# Review of minibinder replacements against FabZ

The target is the 3-hydroxyacyl-ACP dehydratase FabZ from Desulfobulbales.

Target sequence: MIDSRIAALIPHRPPFLWVDRIIDITGDTLTCEKDIDANLDLFSGHYPDFPIMPGVLVCEAIFQAGALLYGILHQGRQEVDGDKVPVLAKINHAKFKRPVMPGANLFISVSLVETYGHVSHFKGSAHVGDELCVKTDFTTALAPRLQSS

Starting binder: GRRLSPAERADAAEELVKRDFPEFYEALAPSFESARKTGEFEVSLEFDEDELADAYAVLLRIHDILFGVRQ

All structures and outcomes here are computed predictions, and none has been confirmed by experiment.

## E42R

The binder's strand residue E42 hydrogen-bonds to target H93 and lies against K95. With arginine in its place, the mutant ranks worse than the starting design, which remains the reference. No reliable pose emerges, possibly because a positive charge sits poorly beside the target lysine.

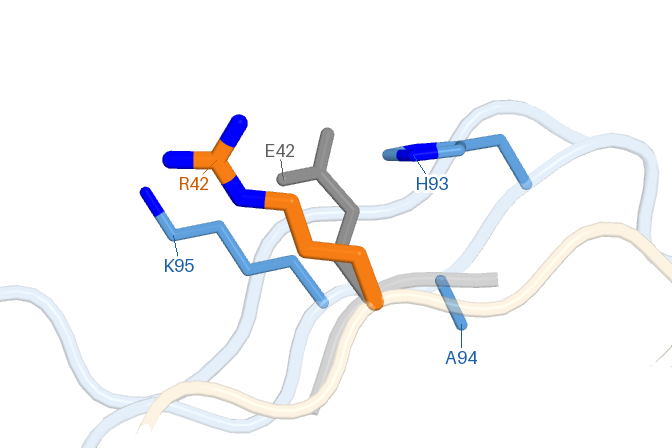
E42R is shown with the old side chain in gray, the new one in orange, and target H93, A94 and K95 in blue. Only one of the repeated predictions is pictured each time, with dashes for its possible hydrogen bonds; a bond that most other predictions lack is treated as absent in the text.

## L52A

L52A shortens a leucine in the binder's third helix that rests on target L88. The calculation disfavors it. The mutant cannot be placed with confidence, and lost hydrophobic contact is a plausible cause.

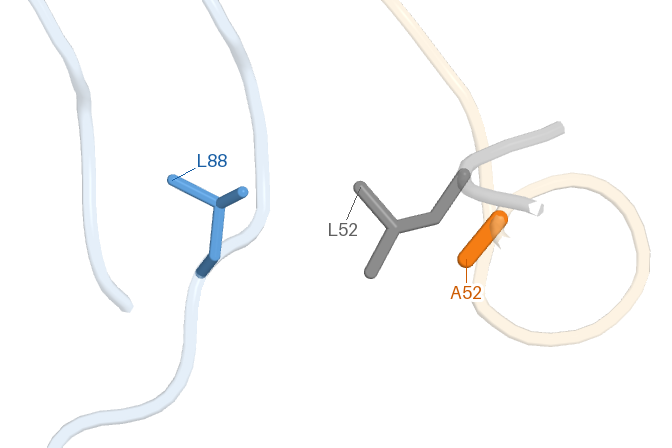
L52A is shown beside target L88.

## V43I

Binder V43, whose backbone pairs with that of target A94, becomes isoleucine. This replacement is expected to hurt. The resulting pose is uncertain, but there may be little room for an extra methyl group where the strands meet.

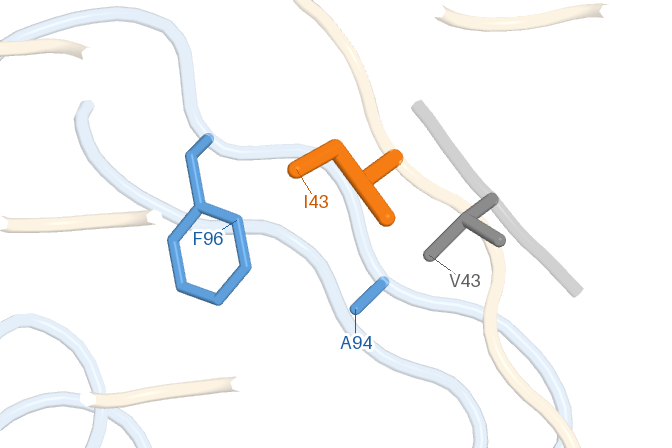
V43I is laid onto the earlier design's pose, with target A94 and F96.

## E42D

E42D keeps the charge but shortens the side chain that meets target H93 and K95. It is predicted to be neutral and is not carried forward. Aspartate retains the hydrogen bond to H93 and the contact with K95, while binder F41 gains contact with target F96. The shorter acid appears to do much the same job.

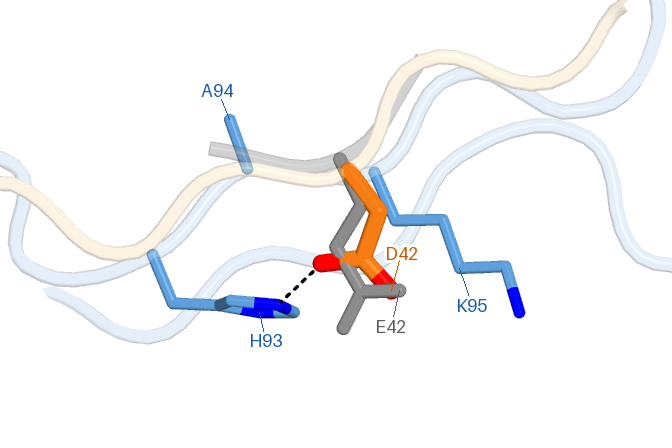
E42D appears with target H93, A94 and K95.

## S44D and H63Y

This mutant combines S44D, at a strand serine that only grazes target N92 and H93, with H63Y, at a helix histidine lying against target G55 and F96. It ranks better and becomes the reference.

D44 hydrogen-bonds to target H93, and Y63 keeps the histidine's contacts while adding a hydrogen bond to the target M53 backbone. Binder E42 gains a salt bridge to target K95, and binder L45 and L52 reach target I91 and K90, respectively. Binder F47 loses contact with target I91, as binder Y56 does with target L88. Either new hydrogen bond could contribute, but the two replacements cannot be judged separately.

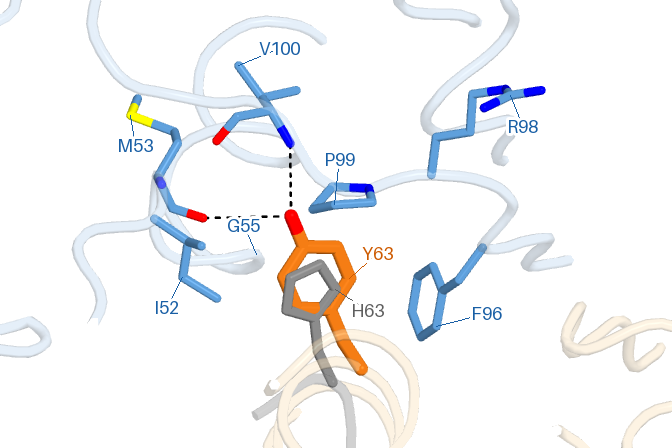
H63Y is drawn among target I52, M53, G55, F96, R98, P99 and V100.

## L59M

Methionine replaces binder L59, a helix residue in contact with target I91 and F96. The replacement is predicted to be deleterious. M59 keeps F96 but loses I91, suggesting that branched leucine better fills the space between these hydrophobic side chains.

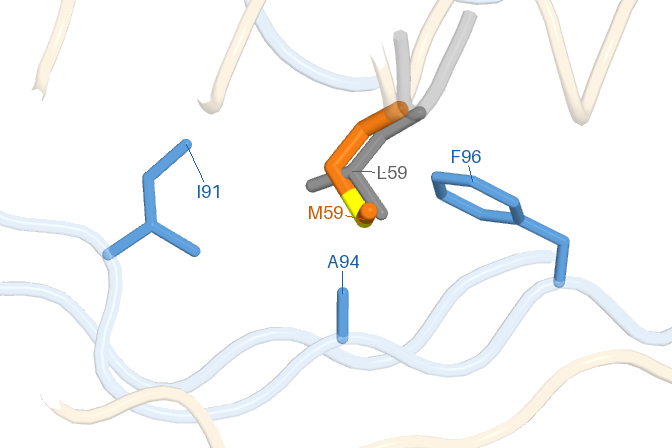
L59M is shown with target I91, A94 and F96.

## E49L

Binder E49, a helix residue that just brushes target A89, becomes leucine. The mutant ranks worse than the reference. Leucine makes fuller contact with A89, so the contacts do not explain the result.

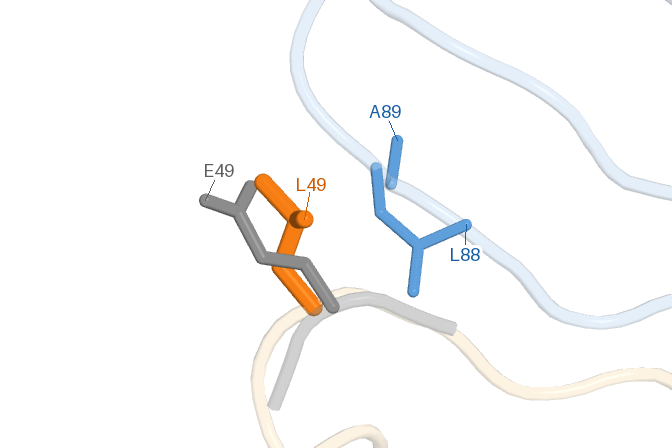
E49L appears next to target L88 and A89.

## E42S and D64I

E42S removes the acid bonded to target H93 and K95, while D64I removes a helix aspartate that hydrogen-bonds to target Y47. The pair is strongly disfavored by the calculation. No dependable pose results. Losing polar contacts on both strand and helix may be responsible, though each replacement's share is unknown.

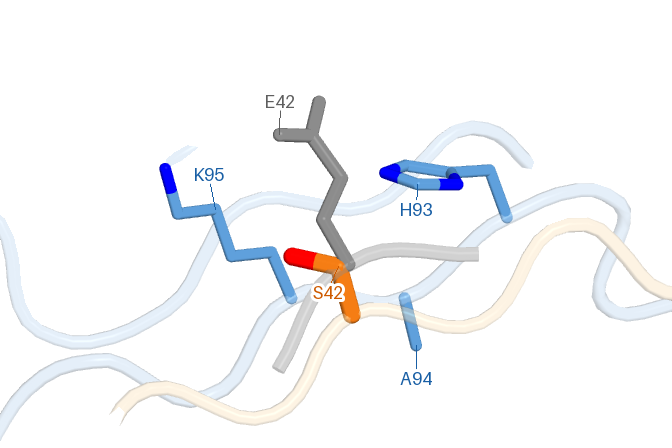
E42S is drawn with target H93, A94 and K95.

## L59R

L59R puts arginine where the binder's leucine meets target I91 and F96. This mutant ranks far worse. Its placement on the target is uncertain, probably because a long, charged side chain is a poor match for this hydrophobic patch.

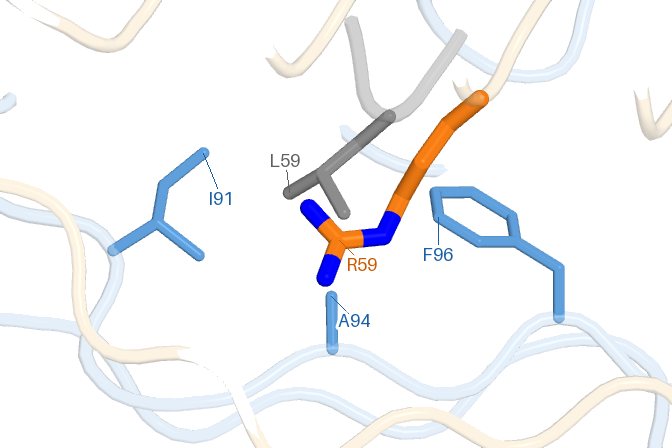
L59R appears beside target I91, A94 and F96.

## F47Q

Glutamine replaces binder F47, a loop residue that in the reference only skims target K90. The mutant ranks far better and is carried forward as the reference.

Q47 lies along K90 and hydrogen-bonds to the backbone of target I91. Its amide probably satisfies a backbone group at the strand's edge, which a phenyl ring cannot do. The gain comes despite lost interactions between binder E40 and target K95, binder L45 and target I91, and binder Y63 and the target M53 backbone.

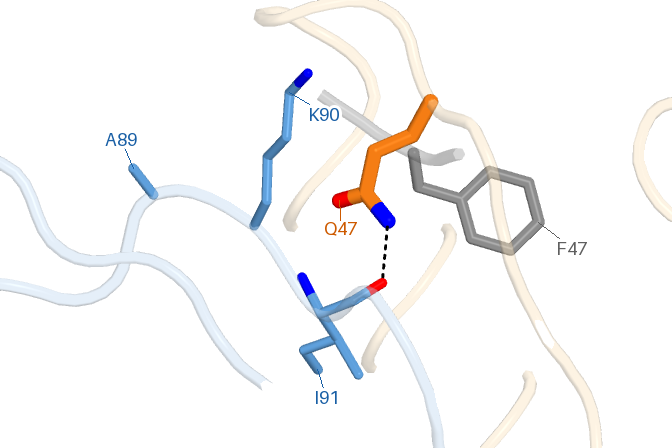
F47Q is shown with target A89, K90 and I91.

## D50E

D50E lengthens an acid on the binder's third helix that has no lasting contact with the target. The ranking is essentially unchanged, and the reference keeps D50. Glutamate finds no steady partner either, which fits a position outside the interface.

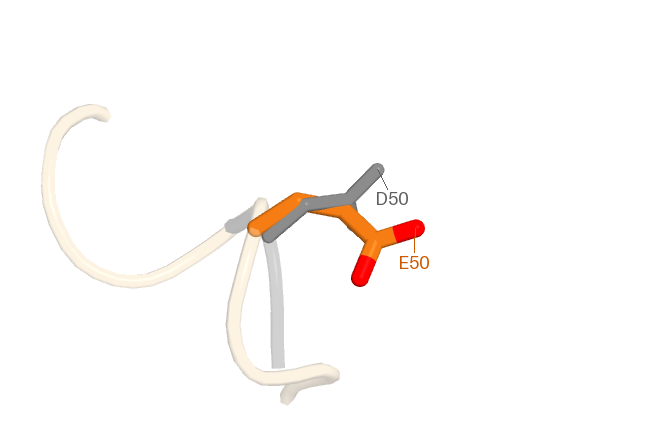
D50E is shown with no target residue near enough to draw.

## D64V

Binder D64, now only in glancing contact with target H46 and Y47, becomes valine. The replacement is expected to hurt. Valine does settle against Y47, but its side chain cannot form hydrogen bonds, which may matter beside these polar rings.

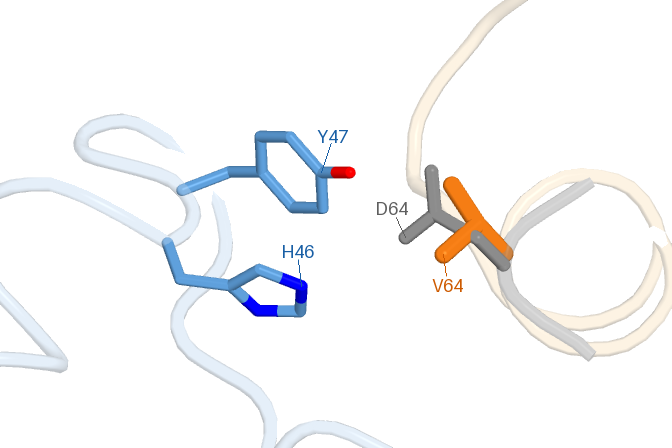
D64V is drawn beside target H46 and Y47.

## L60G

L60G removes a binder helix side chain that rests against target G55 and V56. It is predicted to be beneficial, and this mutant becomes the reference.

Glycine hardly reaches those residues, but binder Y56 gains hydrogen bonds to the backbones of target V56 and E60 and to the E60 side chain. Glycine usually costs a helix some stability. Here, removing the leucine may make room for the tyrosine one turn away to seat more deeply.

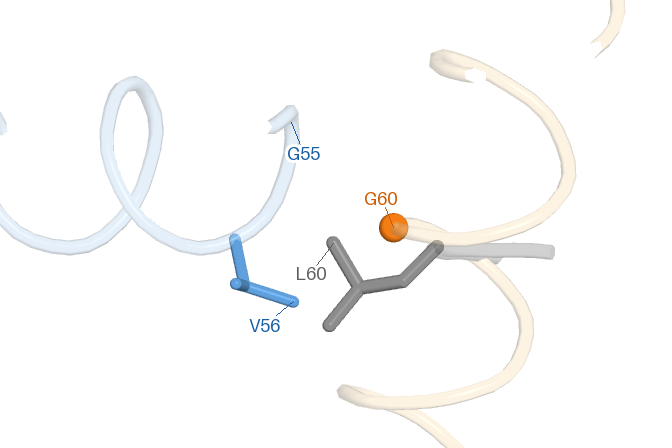
L60G appears with target G55 and V56.

## Y56S and F67M

Y56S removes that hydrogen-bonding tyrosine, which also touches target C59, F63, L88 and I91. It comes with F67M, at a binder helix residue lying across target F96 through P99. Together they rank worse.

S56 has only faint contact with target V56 and I91, M67 keeps the phenylalanine's partners, and binder Y63 loses target I52. The contacts point toward the missing tyrosine as the likelier cause, but neither replacement is tested alone.

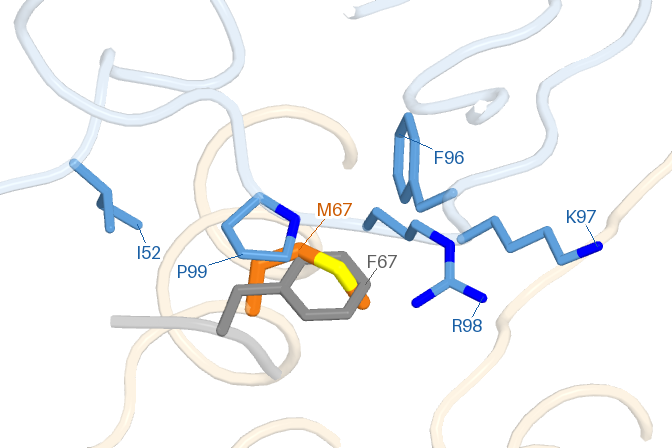
F67M is shown with target I52, F96, K97, R98 and P99.

## L52I

Binder L52, which now contacts target L88 through I91, becomes isoleucine. The calculation has no clear preference, so leucine stays. I52 touches the same residues, while binder V69 gains target F50 and binder Y63 loses target I52. Taken with L52A, this suggests that aliphatic bulk matters more here than the position of the branch.

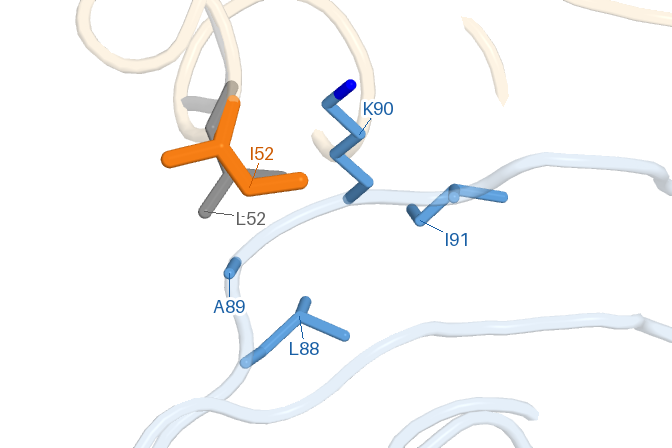
L52I is drawn against target L88, A89, K90 and I91.

## E42N

E42N puts a neutral amide in place of the glutamate that hydrogen-bonds to target H93 and forms a salt bridge with K95. It is predicted to be deleterious. Asparagine keeps the hydrogen bond but loses the salt bridge, although binder E40 gains one with target K97. Since the similarly sized aspartate is tolerated in the starting design, negative charge is probably what counts.

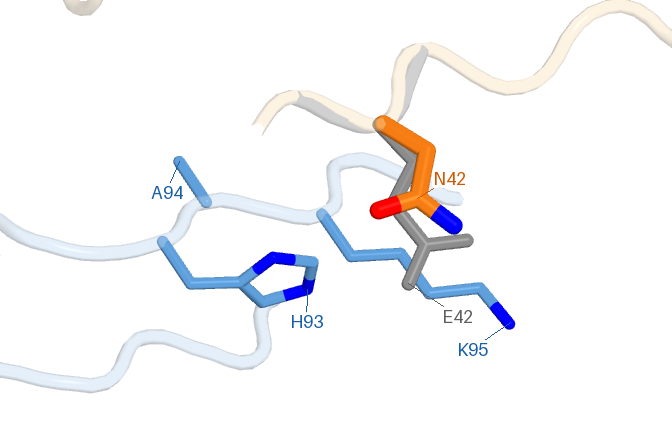
E42N appears beside target H93, A94 and K95.

## E40S and D64S

Serine replaces both binder E40, a loop residue against target K97, and binder D64, which now contacts target Y47 and hydrogen-bonds to target H46 and the G55 backbone. The combination is expected to hurt greatly.

S40 still touches K97 and adds a hydrogen bond to the target F96 backbone. S64 hydrogen-bonds to Y47 instead of H46 and G55. Binder Y56 loses its bonds to target E60, and binder I62 loses target F96. The helix may be less well seated, but the cost cannot be assigned to either serine alone.

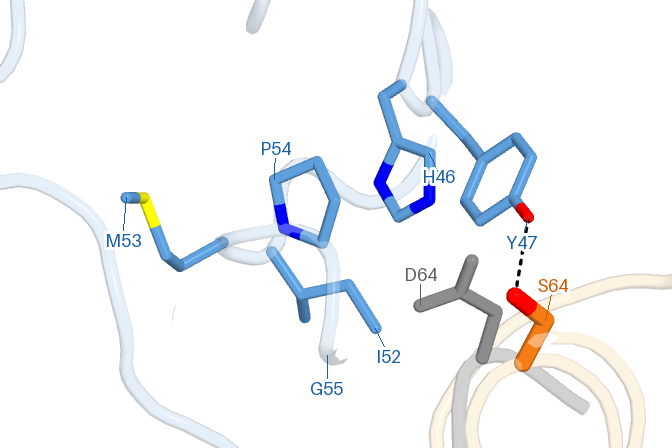
D64S is shown among target H46, Y47, I52, M53, P54 and G55.

## L52Y and G60L

L52Y enlarges the binder side chain lying along target L88 through I91, and G60L restores leucine where glycine scarcely meets target G55 and V56. This mutant ranks far worse than the reference.

Y52 reaches only L88 and A89, and L60 presses on target V56. Binder Y56 loses its interactions with target V56 and its bond to the target E60 backbone. This agrees with the idea that leucine at 60 crowds Y56, although an oversized ring at 52 may add to the cost.

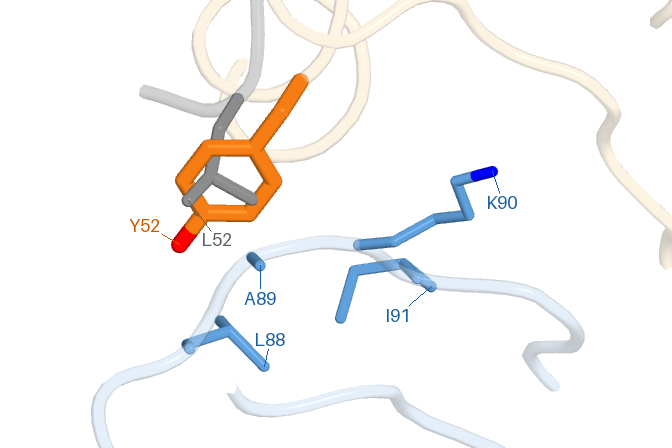
L52Y is drawn with target L88, A89, K90 and I91.

## The design with S44D, F47Q, L60G and H63Y

The best design overall carries these four replacements. It ranks far better than the start, and its interface is predicted with confidence.

Final binder: GRRLSPAERADAAEELVKRDFPEFYEALAPSFESARKTGEFEVDLEQDEDELADAYAVLGRIYDILFGVRQ

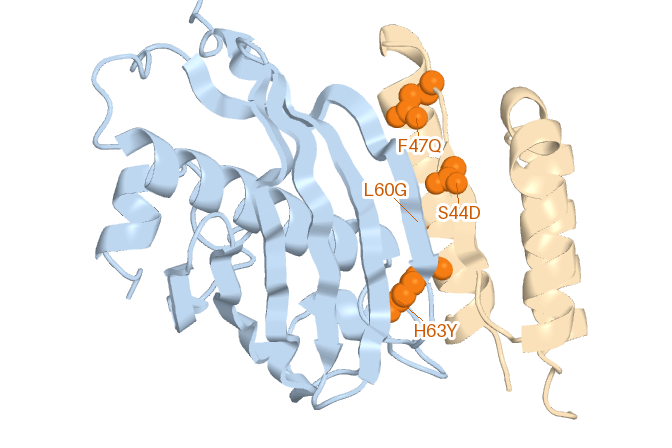
The whole final complex is shown with the target in pale blue, the binder in pale orange, and side chains that differ from the start as orange spheres.

## What the predictions favor against FabZ

The predictions favor a binder strand whose backbone at 41, 43 and 45 pairs with target F96, A94 and N92. They prefer an acid at binder position 42, beside target H93 and K95, and valine over isoleucine at 43. In the following binder loop, glutamine at 47 reaches the target I91 backbone and is strongly favored over phenylalanine.

On the binder's helix, they favor leucine or isoleucine at 52 and leucine at 59, covering the hydrophobic surface around target L88, I91 and F96. Glycine at binder position 60 appears to leave room for binder Y56 to reach target E60. Aspartate is preferred at binder position 64, next to target H46 and Y47. Binder D44 and Y63 are supported only as a pair, as are Y56 and F67, with the rings at 63 and 67 covering target F96 and P99.

The calculations argue against removing or reversing the binder's charge at 42, shrinking 52 to alanine, and placing methionine or especially arginine at 59. They also disfavor leucine at 49 or 60 and valine at 64, even though each touches the target: added hydrophobic contact alone does not reliably improve predicted binding here.